Notes on a minibinder designed against a copper(I)-binding protein

The target is the copper(I)-binding protein from Modestobacter sp. DSM 44400, possibly only one domain of it.

Target sequence: MQGGAIGPDAPVGEDVKLRQVQLEYPLDGVDQVGEEARLVLGLANTGTTADTLTEVSGPDFADATVPGGGDLALTVEANDNLYVGAEGMPVIVLEDLQTELRSSESIPVTFTFAEAGEVTIDAMVAAEGQDPVPTYDFPDPAEDPSPEDG

Starting binder sequence: SRYSYERAKAFFEYLSILAEEDPREAVFELQMFASFSPKGFRDAVKIYAKRHPKKLIKLLEKVRPYISSTNEYNPFNREMLEEIIEYAKRQQ

Modelled complex:
């Protein structure tokens, strides 16, 4: 199985890691200036205390928010992960883009944590239909050797 | 189609190898799958558990210490881990 996805990983201090950072494919093929983009990533915390993502910033958007209008405050517990952008999970929206964005284009995004500090990473726009989960491509399964299906 | 068995097998056997060297990475992969493809995850688990229940239990026991019971944001939390182990035990 291939590990790895579009978008990079990056450590934040000693205990936190950003995983597979990307921007969702835009509905109309391009995110226009003034529009928004959605972040998808994993947050991993291998430390012994919780940490909180308190700011997401960059030169190519005006603000980053969680829907519902509150301050951005996403806590990743000790020895745990948080998955941004999955169904039922928190979503981070980059608002008021200062540049157009198309698939495979990227912008620098800075992630600031209360304990771990900050890191800047290039967030790349996913391809249309790109799955954020690593997948195998299997050949056409003309014959499955499973006896249970028998 | 039946190709999901080969995908499930490949995934869980890869995770079993990964968990021996880096169980936190194995947890990340499990939780990414469960979070971004919950139906696919449930199907993969059922398929693999029915054919390889002992291997699945071994994997889940290896990663158990790295899954927090307080993480309500994650569909593969401590509760789900225990449910899958119990399911796999019934397939033996």
């Amino acid at each position: 199985m291939q590990g790895g996805a579009i978008g990079p990983d990056a450590p934040v201090g000693e205990d936190v890691k950003l995983r597979q950072v990307q921007l969702e494919y835009p509905l109309d093929g391009v995110d226009q200036v003034g529009e928004e983009a959605r972040l998808v990533l994993g947050l991993a915390n291998t430390g012994t205390t919780a940490d909180t993502l308190t700011e997401v910033s960059g030169p190519d958007f005006a603000d980053a928010t969680v829907p519902g209008g509150g301050d951005l405050a996403l806590t990743v517990e000790a020895n745990d992960n948080l998955y941004v952008g999955a169904e039922g999970m928190p979503v981070i929206v980059l608002e008021d883009l200062q540049t157009e964005l198309r698939s495979s284009e990227s912008i620098p995004v800075t992630f600031t944590f209360a304990e771990a500090g900050e890191v800047t990473i290039d967030a790349m726009v996913a391809a249309e239909g790109q799955d954020p989960v690593p997948t195998y491509d299997f050949p056409d399964p003309a014959e499955d050797p499973s006896p249970e299906d028998g | 189609s039946r190709y999901s068995y080969e995908r499930a097998k490949a995934f869980f056997e890869y995770l079993s190898i990964l968990a021996e060297e880096d169980p936190r990475e194995a947890v990340f992969e499990l939780q990414m799958f469960a979070s971004f493809s919950p139906k696919g995850f449930r199907d993969a688990v059922k398929i693999y558990a029915k054919r390889h229940p002992k291997k699945l239990i071994k994997l889940l026991e290896k990663v158990r210490p790295y899954i927090s019971s307080t993480n309500e944001y994650n569909p593969f939390n401590r509760e789900m881990l225990e449910e899958i182990i119990e399911y796999a035990k019934r397939q033996q």

The structures and the binding outcomes in these notes were all computed from models of the interface; none has been measured.

Step 1. Note re Ser37Arg with Asn74Leu: the pair was predicted to improve affinity for the target, and it became the baseline. Ser37, in a loop, had no steady contact; Arg37 formed a salt bridge with the target's Asp131. Loop residue Asn74 had packed against the target's Tyr83, and Leu74 covered both Tyr83 and Met89. The pose moved and a few contacts elsewhere were lost. Opposite charge at Asp131 and a greasier residue beside Met89 probably both suit the site, but the edits were not separated.

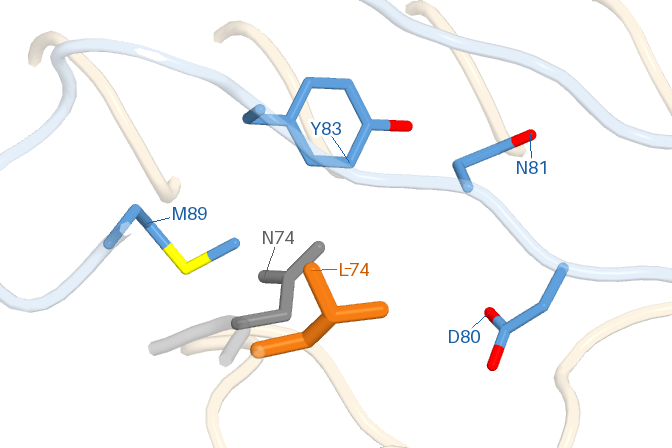
Asn74Leu, with the old side chain in gray, the new one in orange and the target's Asp80, Asn81, Tyr83 and Met89 in blue. Dashes in these pictures mark polar contacts in a single prediction; the description keeps to bonds found in a majority of the models.

Step 2. The binder bearing Ser1Val and Phe28Trp was predicted to underperform the baseline, which stayed in place. Ser1 had only grazed the target's Pro145. Phe28, on the second helix, had packed against the target's Arg19, Gly42 and Tyr83. The modelled complex was too uncertain to show what replaced those contacts. Tryptophan is larger than phenylalanine and may not fit the same space, though Ser1Val could have contributed.

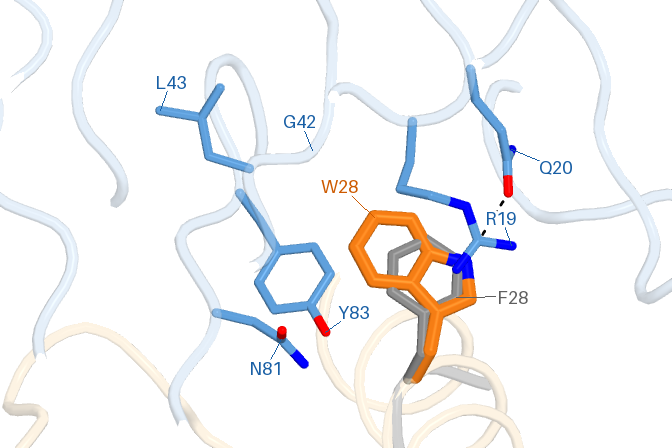
Phe28Trp near the target's Arg19, Gln20, Gly42, Leu43, Asn81 and Tyr83.

Step 3. Against the baseline, the Tyr73Asn variant was predicted to lose on affinity, so Tyr73 was kept. This loop residue made only slight contact with the target's Met89, and the new complex could not be placed reliably. So small a contact does not explain the loss.

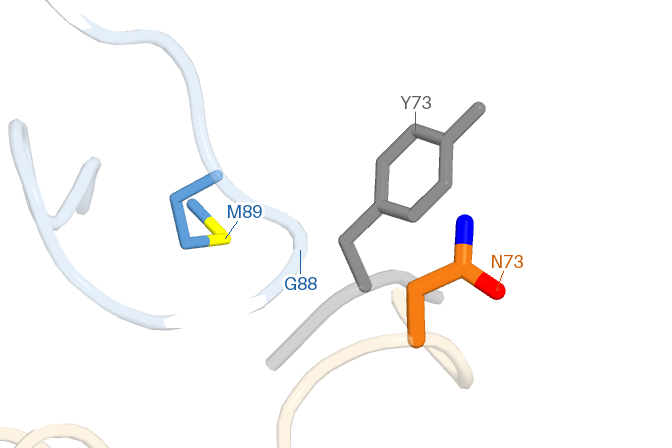
Tyr73Asn near the target's Gly88 and Met89.

Step 4. Upon Arg7Glu, Met32Gln and Tyr73Asn together, the complex with the target was predicted to form about as readily, and the baseline was unchanged. On the first helix, Arg7 had packed against the target's Phe138 and Pro139; Glu7 lay near Asp137, a like charge. On the second, Met32 had packed on the target's Gln20 and Tyr83; Gln32 hydrogen-bonded to Gln20 and packed on Tyr83 and Pro132. Asn73 still only grazed Met89. The repulsion at Asp137 may have offset gains elsewhere, but the trio hides each edit's share.

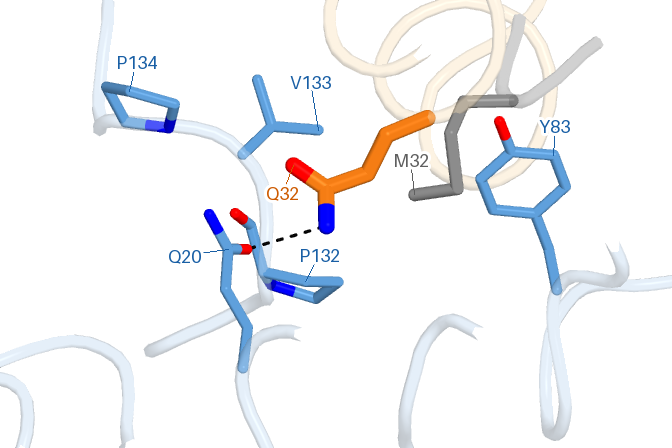
Met32Gln near the target's Gln20, Tyr83, Pro132, Val133 and Pro134.

Step 5. Change: Gln31Tyr. Predicted effect on the binder's hold on the target: much looser, so Gln31 stayed. This second-helix glutamine hydrogen-bonded to the target's Asn81 and Tyr83 and also packed on Tyr83. No trustworthy placement emerged for Tyr31. A bulkier aromatic side chain probably cannot stand in for glutamine's compact amide here.

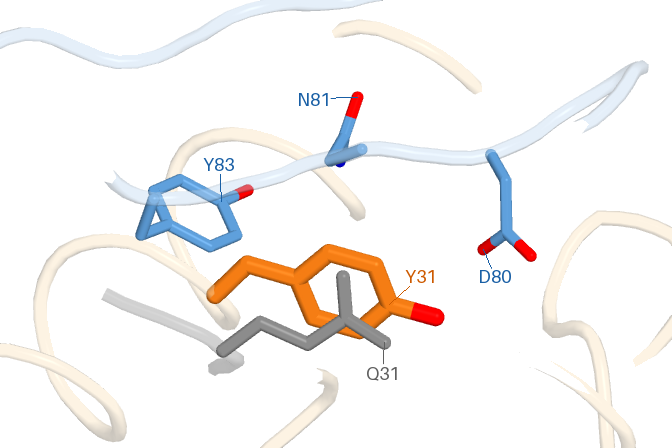
Gln31Tyr near the target's Asp80, Asn81 and Tyr83.

Step 6. Were the binder to take on Tyr3Phe, Val27Leu and Phe28Tyr, the predicted result would be a large loss of binding; the baseline was kept. Tyr3 had packed on the target's Pro145, Val27 had brushed Asn81, and Phe28 had packed on Arg19, Gly42 and Tyr83. The new arrangement was not resolved with any confidence. Tyrosine's added polar group may be unwelcome where Phe28 packs, but the three edits cannot be told apart.

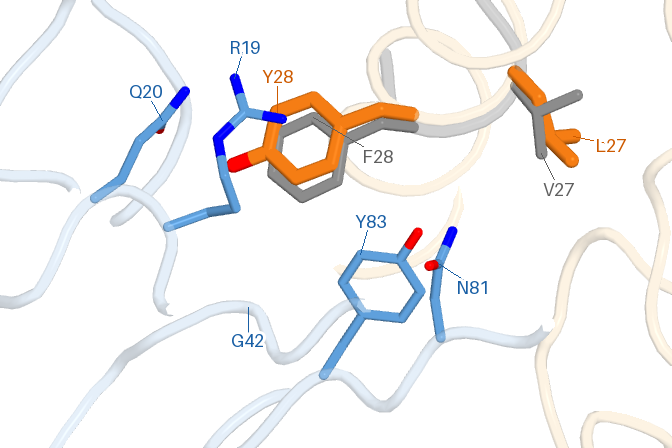
Phe28Tyr and Val27Leu, with the variant laid onto the earlier design's pose, near the target's Arg19, Gln20, Gly42, Asn81 and Tyr83.

Step 7. Note re Gln31Arg with Pro75Leu: the pair was predicted to weaken affinity for the target, and neither edit was carried forward. Gln31 again gave up its hydrogen bonds to the target's Asn81 and Tyr83, while loop residue Pro75 had no steady contact to lose. The model did not settle on a pose. Arginine is longer than glutamine and charged, which may disturb this spot, though Pro75Leu may share the blame.

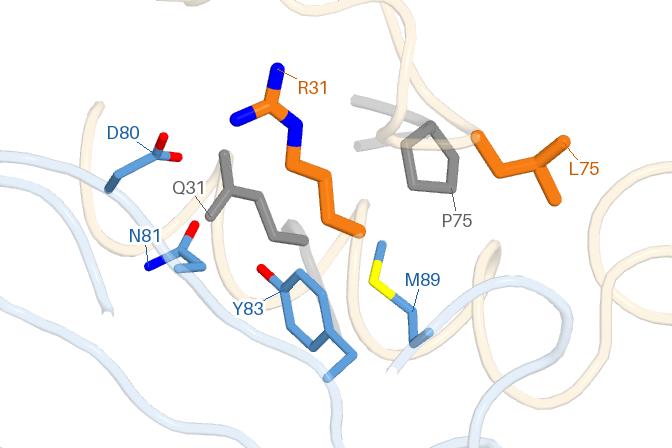
Gln31Arg and Pro75Leu near the target's Asp80, Asn81, Tyr83 and Met89.

Step 8. The binder bearing Arg24Gln was predicted to underperform the baseline, so Arg24 remained. On the second helix, Arg24 hydrogen-bonded to the target's Asn79. What Gln24 did instead could not be read from the model. Glutamine can also hydrogen-bond, but it is shorter and may not reach Asn79 as well.

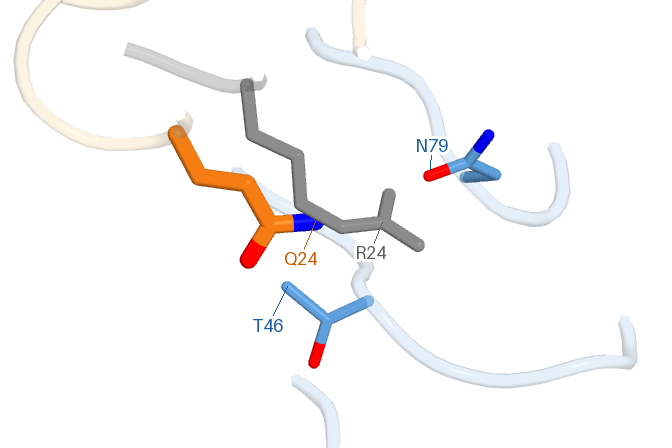
Arg24Gln near the target's Thr46 and Asn79.

Step 9. Against the baseline, the variant with Phe28Gln and Thr70Arg was predicted to lose on affinity, and the baseline stood. Phe28 had its packing on the target's Arg19, Gly42 and Tyr83; Thr70, in a loop, had no steady contact. The variant's pose was again unreliable. Replacing an aromatic ring with a polar chain probably sacrifices packing, although Thr70Arg was not tested apart.

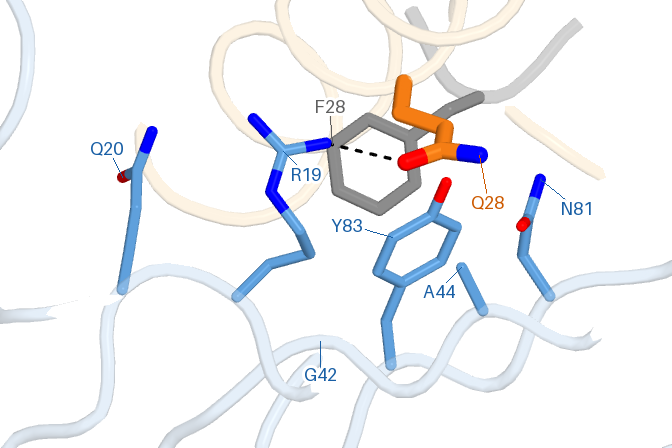
Phe28Gln near the target's Arg19, Gln20, Gly42, Ala44, Asn81 and Tyr83.

Step 10. Upon Ser68Ala, the complex with the target was predicted to form about as readily, and the baseline was left alone. Loop residue Ser68 had lightly touched the target's Asn79 and Asp80; Ala68 kept only the touch on Asn79. Small packing changes appeared elsewhere in both directions. Ser68 probably had little to lose, its contact being so light.

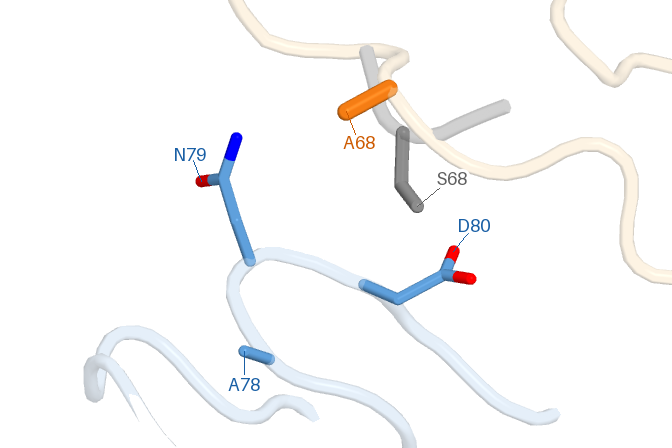
Ser68Ala near the target's Ala78, Asn79 and Asp80.

Step 11. Change: Met32Trp. Predicted effect on the binder's hold on the target: much tighter, and the edit joined the baseline. Met32 had packed on the target's Gln20 and Tyr83. Trp32 kept both, spread onto Val40, Leu41, Pro132 and Val133, and hydrogen-bonded to the backbone of Pro132. A broad aromatic side chain that can also hydrogen-bond seems well matched to this largely hydrophobic patch, and here no other edit confuses the result.

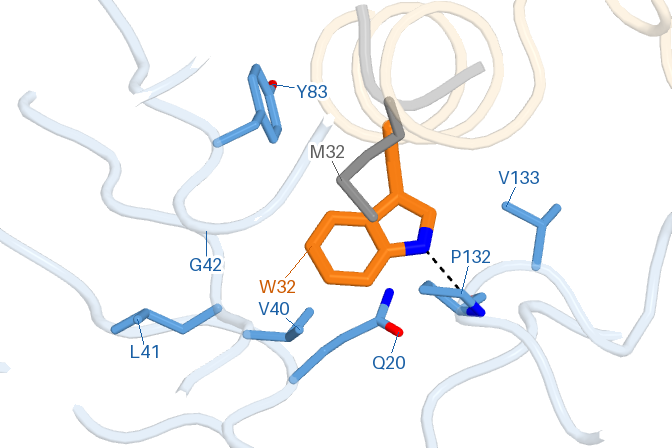
Met32Trp near the target's Gln20, Val40, Leu41, Gly42, Tyr83, Pro132 and Val133.

Step 12. Were the binder to take on Trp32Leu and Phe33Pro, the predicted result would be a loss of binding, so both original residues stayed. Leu32 still packed on the target's Tyr83 and Val133 and met Pro134, but it lost Gln20, Val40, Leu41 and the hydrogen bond to Pro132. Next to it, Phe33 had packed on Tyr136 and Phe138; Pro33 kept only Phe138. The pose shifted, and Asn71 lost its contacts with Asp80. Leucine's smaller side chain probably covers less of the patch, but Phe33Pro may also have hurt.

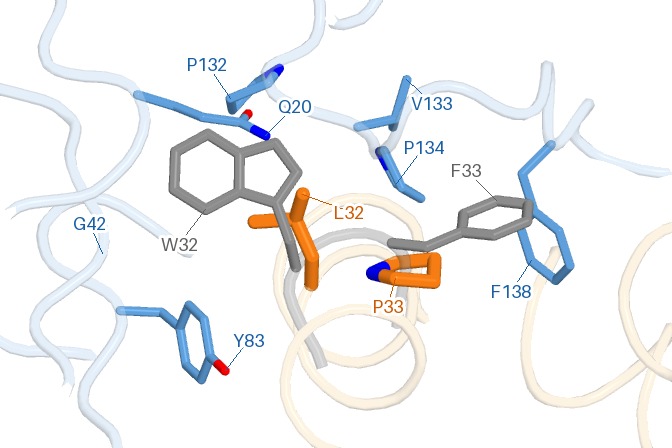
Trp32Leu and Phe33Pro near the target's Gln20, Gly42, Tyr83, Pro132, Val133, Pro134 and Phe138.

Step 13. Note re Glu25Asp with Glu72Lys: the pair was predicted to improve affinity for the target, and both edits were carried forward. On the second helix, Asp25 kept the salt bridge that Glu25 had made with the target's Arg19. Position 72, in a loop, had no steady contact before or after. Elsewhere, Phe11 came to pack on Pro134, and Trp32 gained a hydrogen bond to the backbone of Val133. The contacts at the edited positions do not explain the gain.

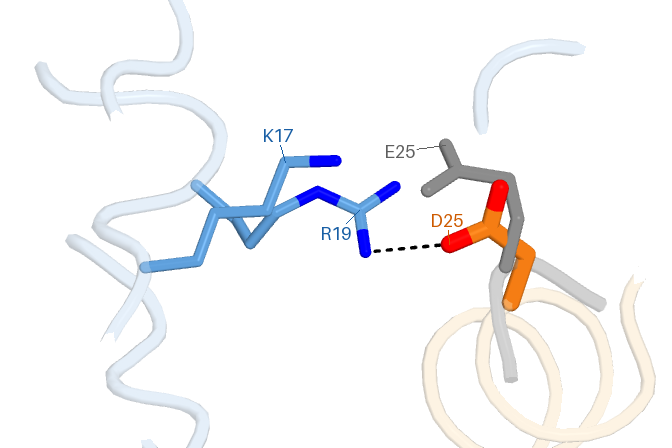
Glu25Asp near the target's Lys17 and Arg19.

Step 14. The binder bearing Ala10Gly, Pro53Val and Tyr73Val was predicted to outperform the baseline, and it became the new one. Gly10, on the first helix, touched the target's Tyr136 and Phe138 only lightly; Val53 touched nothing steadily. Val73 packed properly on Met89, which Tyr73 had merely grazed. The pose moved: Arg7 gained a salt bridge with Asp131, and Glu29 one with Arg19, while the contacts newly made in step 13 by Phe11 and Trp32 were lost. A compact hydrophobic residue may sit better beside Met89, but the three edits share the credit.

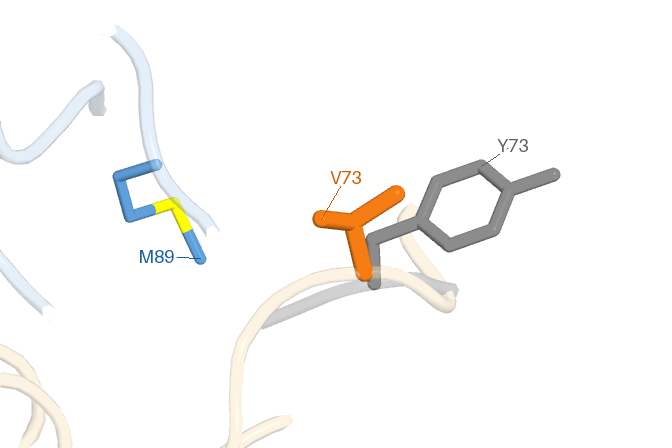
Tyr73Val near the target's Met89.

Step 15. Against the baseline, the variant with Ser68Asn and Val73Ile was predicted roughly to tie on affinity, so neither edit was kept. Asn68 hydrogen-bonded to the backbone of the target's Ala78 and Asn79 and packed on Asp80, more than Ser68 had managed. Ile73, however, only skimmed Met89, and Glu29 lost a hydrogen bond to Tyr136. The gains at 68 may have been cancelled by these losses.

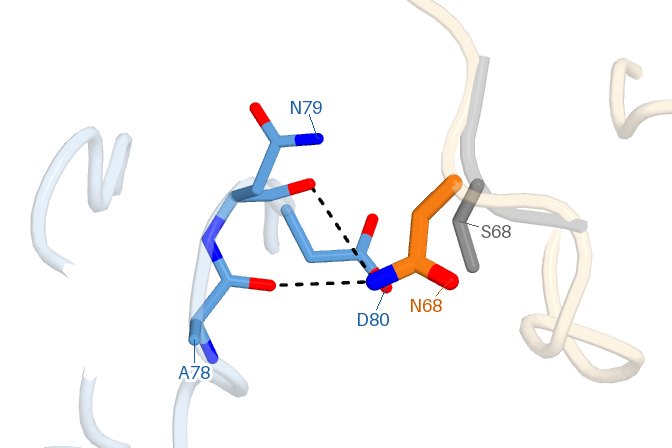
Ser68Asn near the target's Ala78, Asn79 and Asp80.

Step 16. Upon Val27Tyr, Phe28Trp and Trp32Gln, the complex with the target was predicted to form far less readily, and the baseline was retained. Tyr27 gained a hydrogen bond to the target's Asn81. Trp28 kept Arg19 but moved onto Lys17, Ala44 and Thr46, leaving Gly42, Asn81 and Tyr83. Gln32 kept Tyr83 and the hydrogen bond to Pro132's backbone but lost the rest of tryptophan's packing. Arg7 also lost its bonds to Asp131 and Val133. Lost aromatic coverage at 32 is a likely factor, though the edits came together.

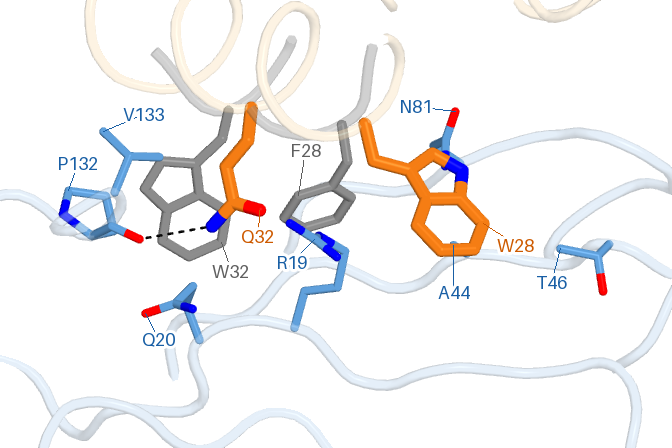
Trp32Gln and Phe28Trp near the target's Arg19, Gln20, Ala44, Thr46, Asn81, Pro132 and Val133.

Step 17. Change: Phe28Leu with Pro75Ile. Predicted effect on the binder's hold on the target: much looser, so the baseline stayed. Leu28 kept packing on the target's Arg19 and Asn81 and reached Ala44, but it lost Gly42, Tyr83 and the hydrogen bond that the binder's backbone at 28 had made to Tyr83. Position 75 had no steady contact either way. Leucine lacks the flat ring of phenylalanine, which may matter against Tyr83.

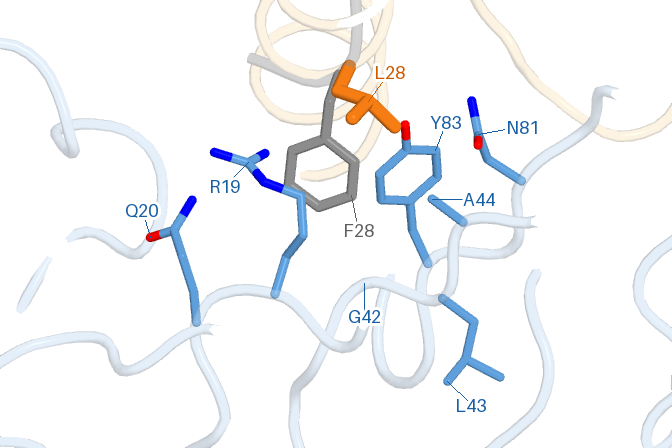
Phe28Leu near the target's Arg19, Gln20, Gly42, Leu43, Ala44, Asn81 and Tyr83.

The best design overall was therefore the baseline set in step 14, carrying Ser37Arg, Asn74Leu, Met32Trp, Glu25Asp, Glu72Lys, Ala10Gly, Pro53Val and Tyr73Val. It was predicted to bind far better than the starting binder.

Final binder sequence: SRYSYERAKGFFEYLSILAEEDPRDAVFELQWFASFRPKGFRDAVKIYAKRHVKKLIKLLEKVRPYISSTNKVLPFNREMLEEIIEYAKRQQ

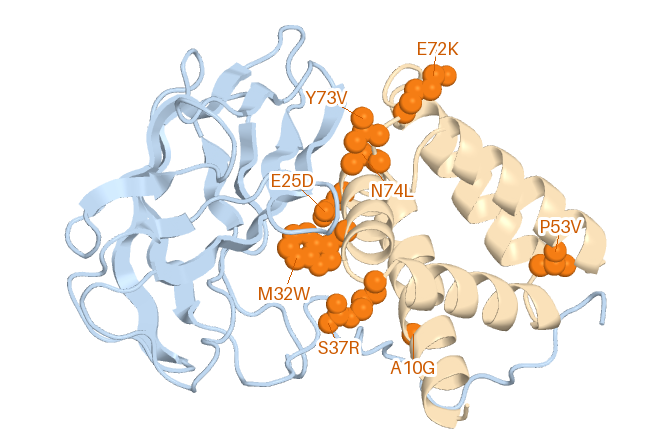
The whole final complex, with the target in pale blue, the binder in pale orange and the side chains that differ from the start as orange spheres.

Taken together, the predictions favor a binder whose second helix carries the interface. Position 32 wants a large aromatic: tryptophan alone brought a large predicted gain, and leucine and glutamine, each tested with other edits, fell behind it. Position 28 appears to want phenylalanine, since tryptophan, tyrosine, glutamine and leucine all came out worse, though never as lone edits. Position 31 favors glutamine for its hydrogen bonds to the target's Asn81 and Tyr83; tyrosine alone was much worse. Position 24 favors arginine over glutamine, facing Asn79.

Charge should complement the target: an acid at 25 for Arg19, and arginine at 37 for Asp131, although neither edit there was tested alone. Near Met89, leucine at 74 and valine at 73 accompanied gains, again in company. Position 68 seems tolerant, with alanine about equal to serine. What the predictions advise against is trimming the aromatic at 32, replacing Phe28, or disturbing the polar contacts of Arg24 and Gln31.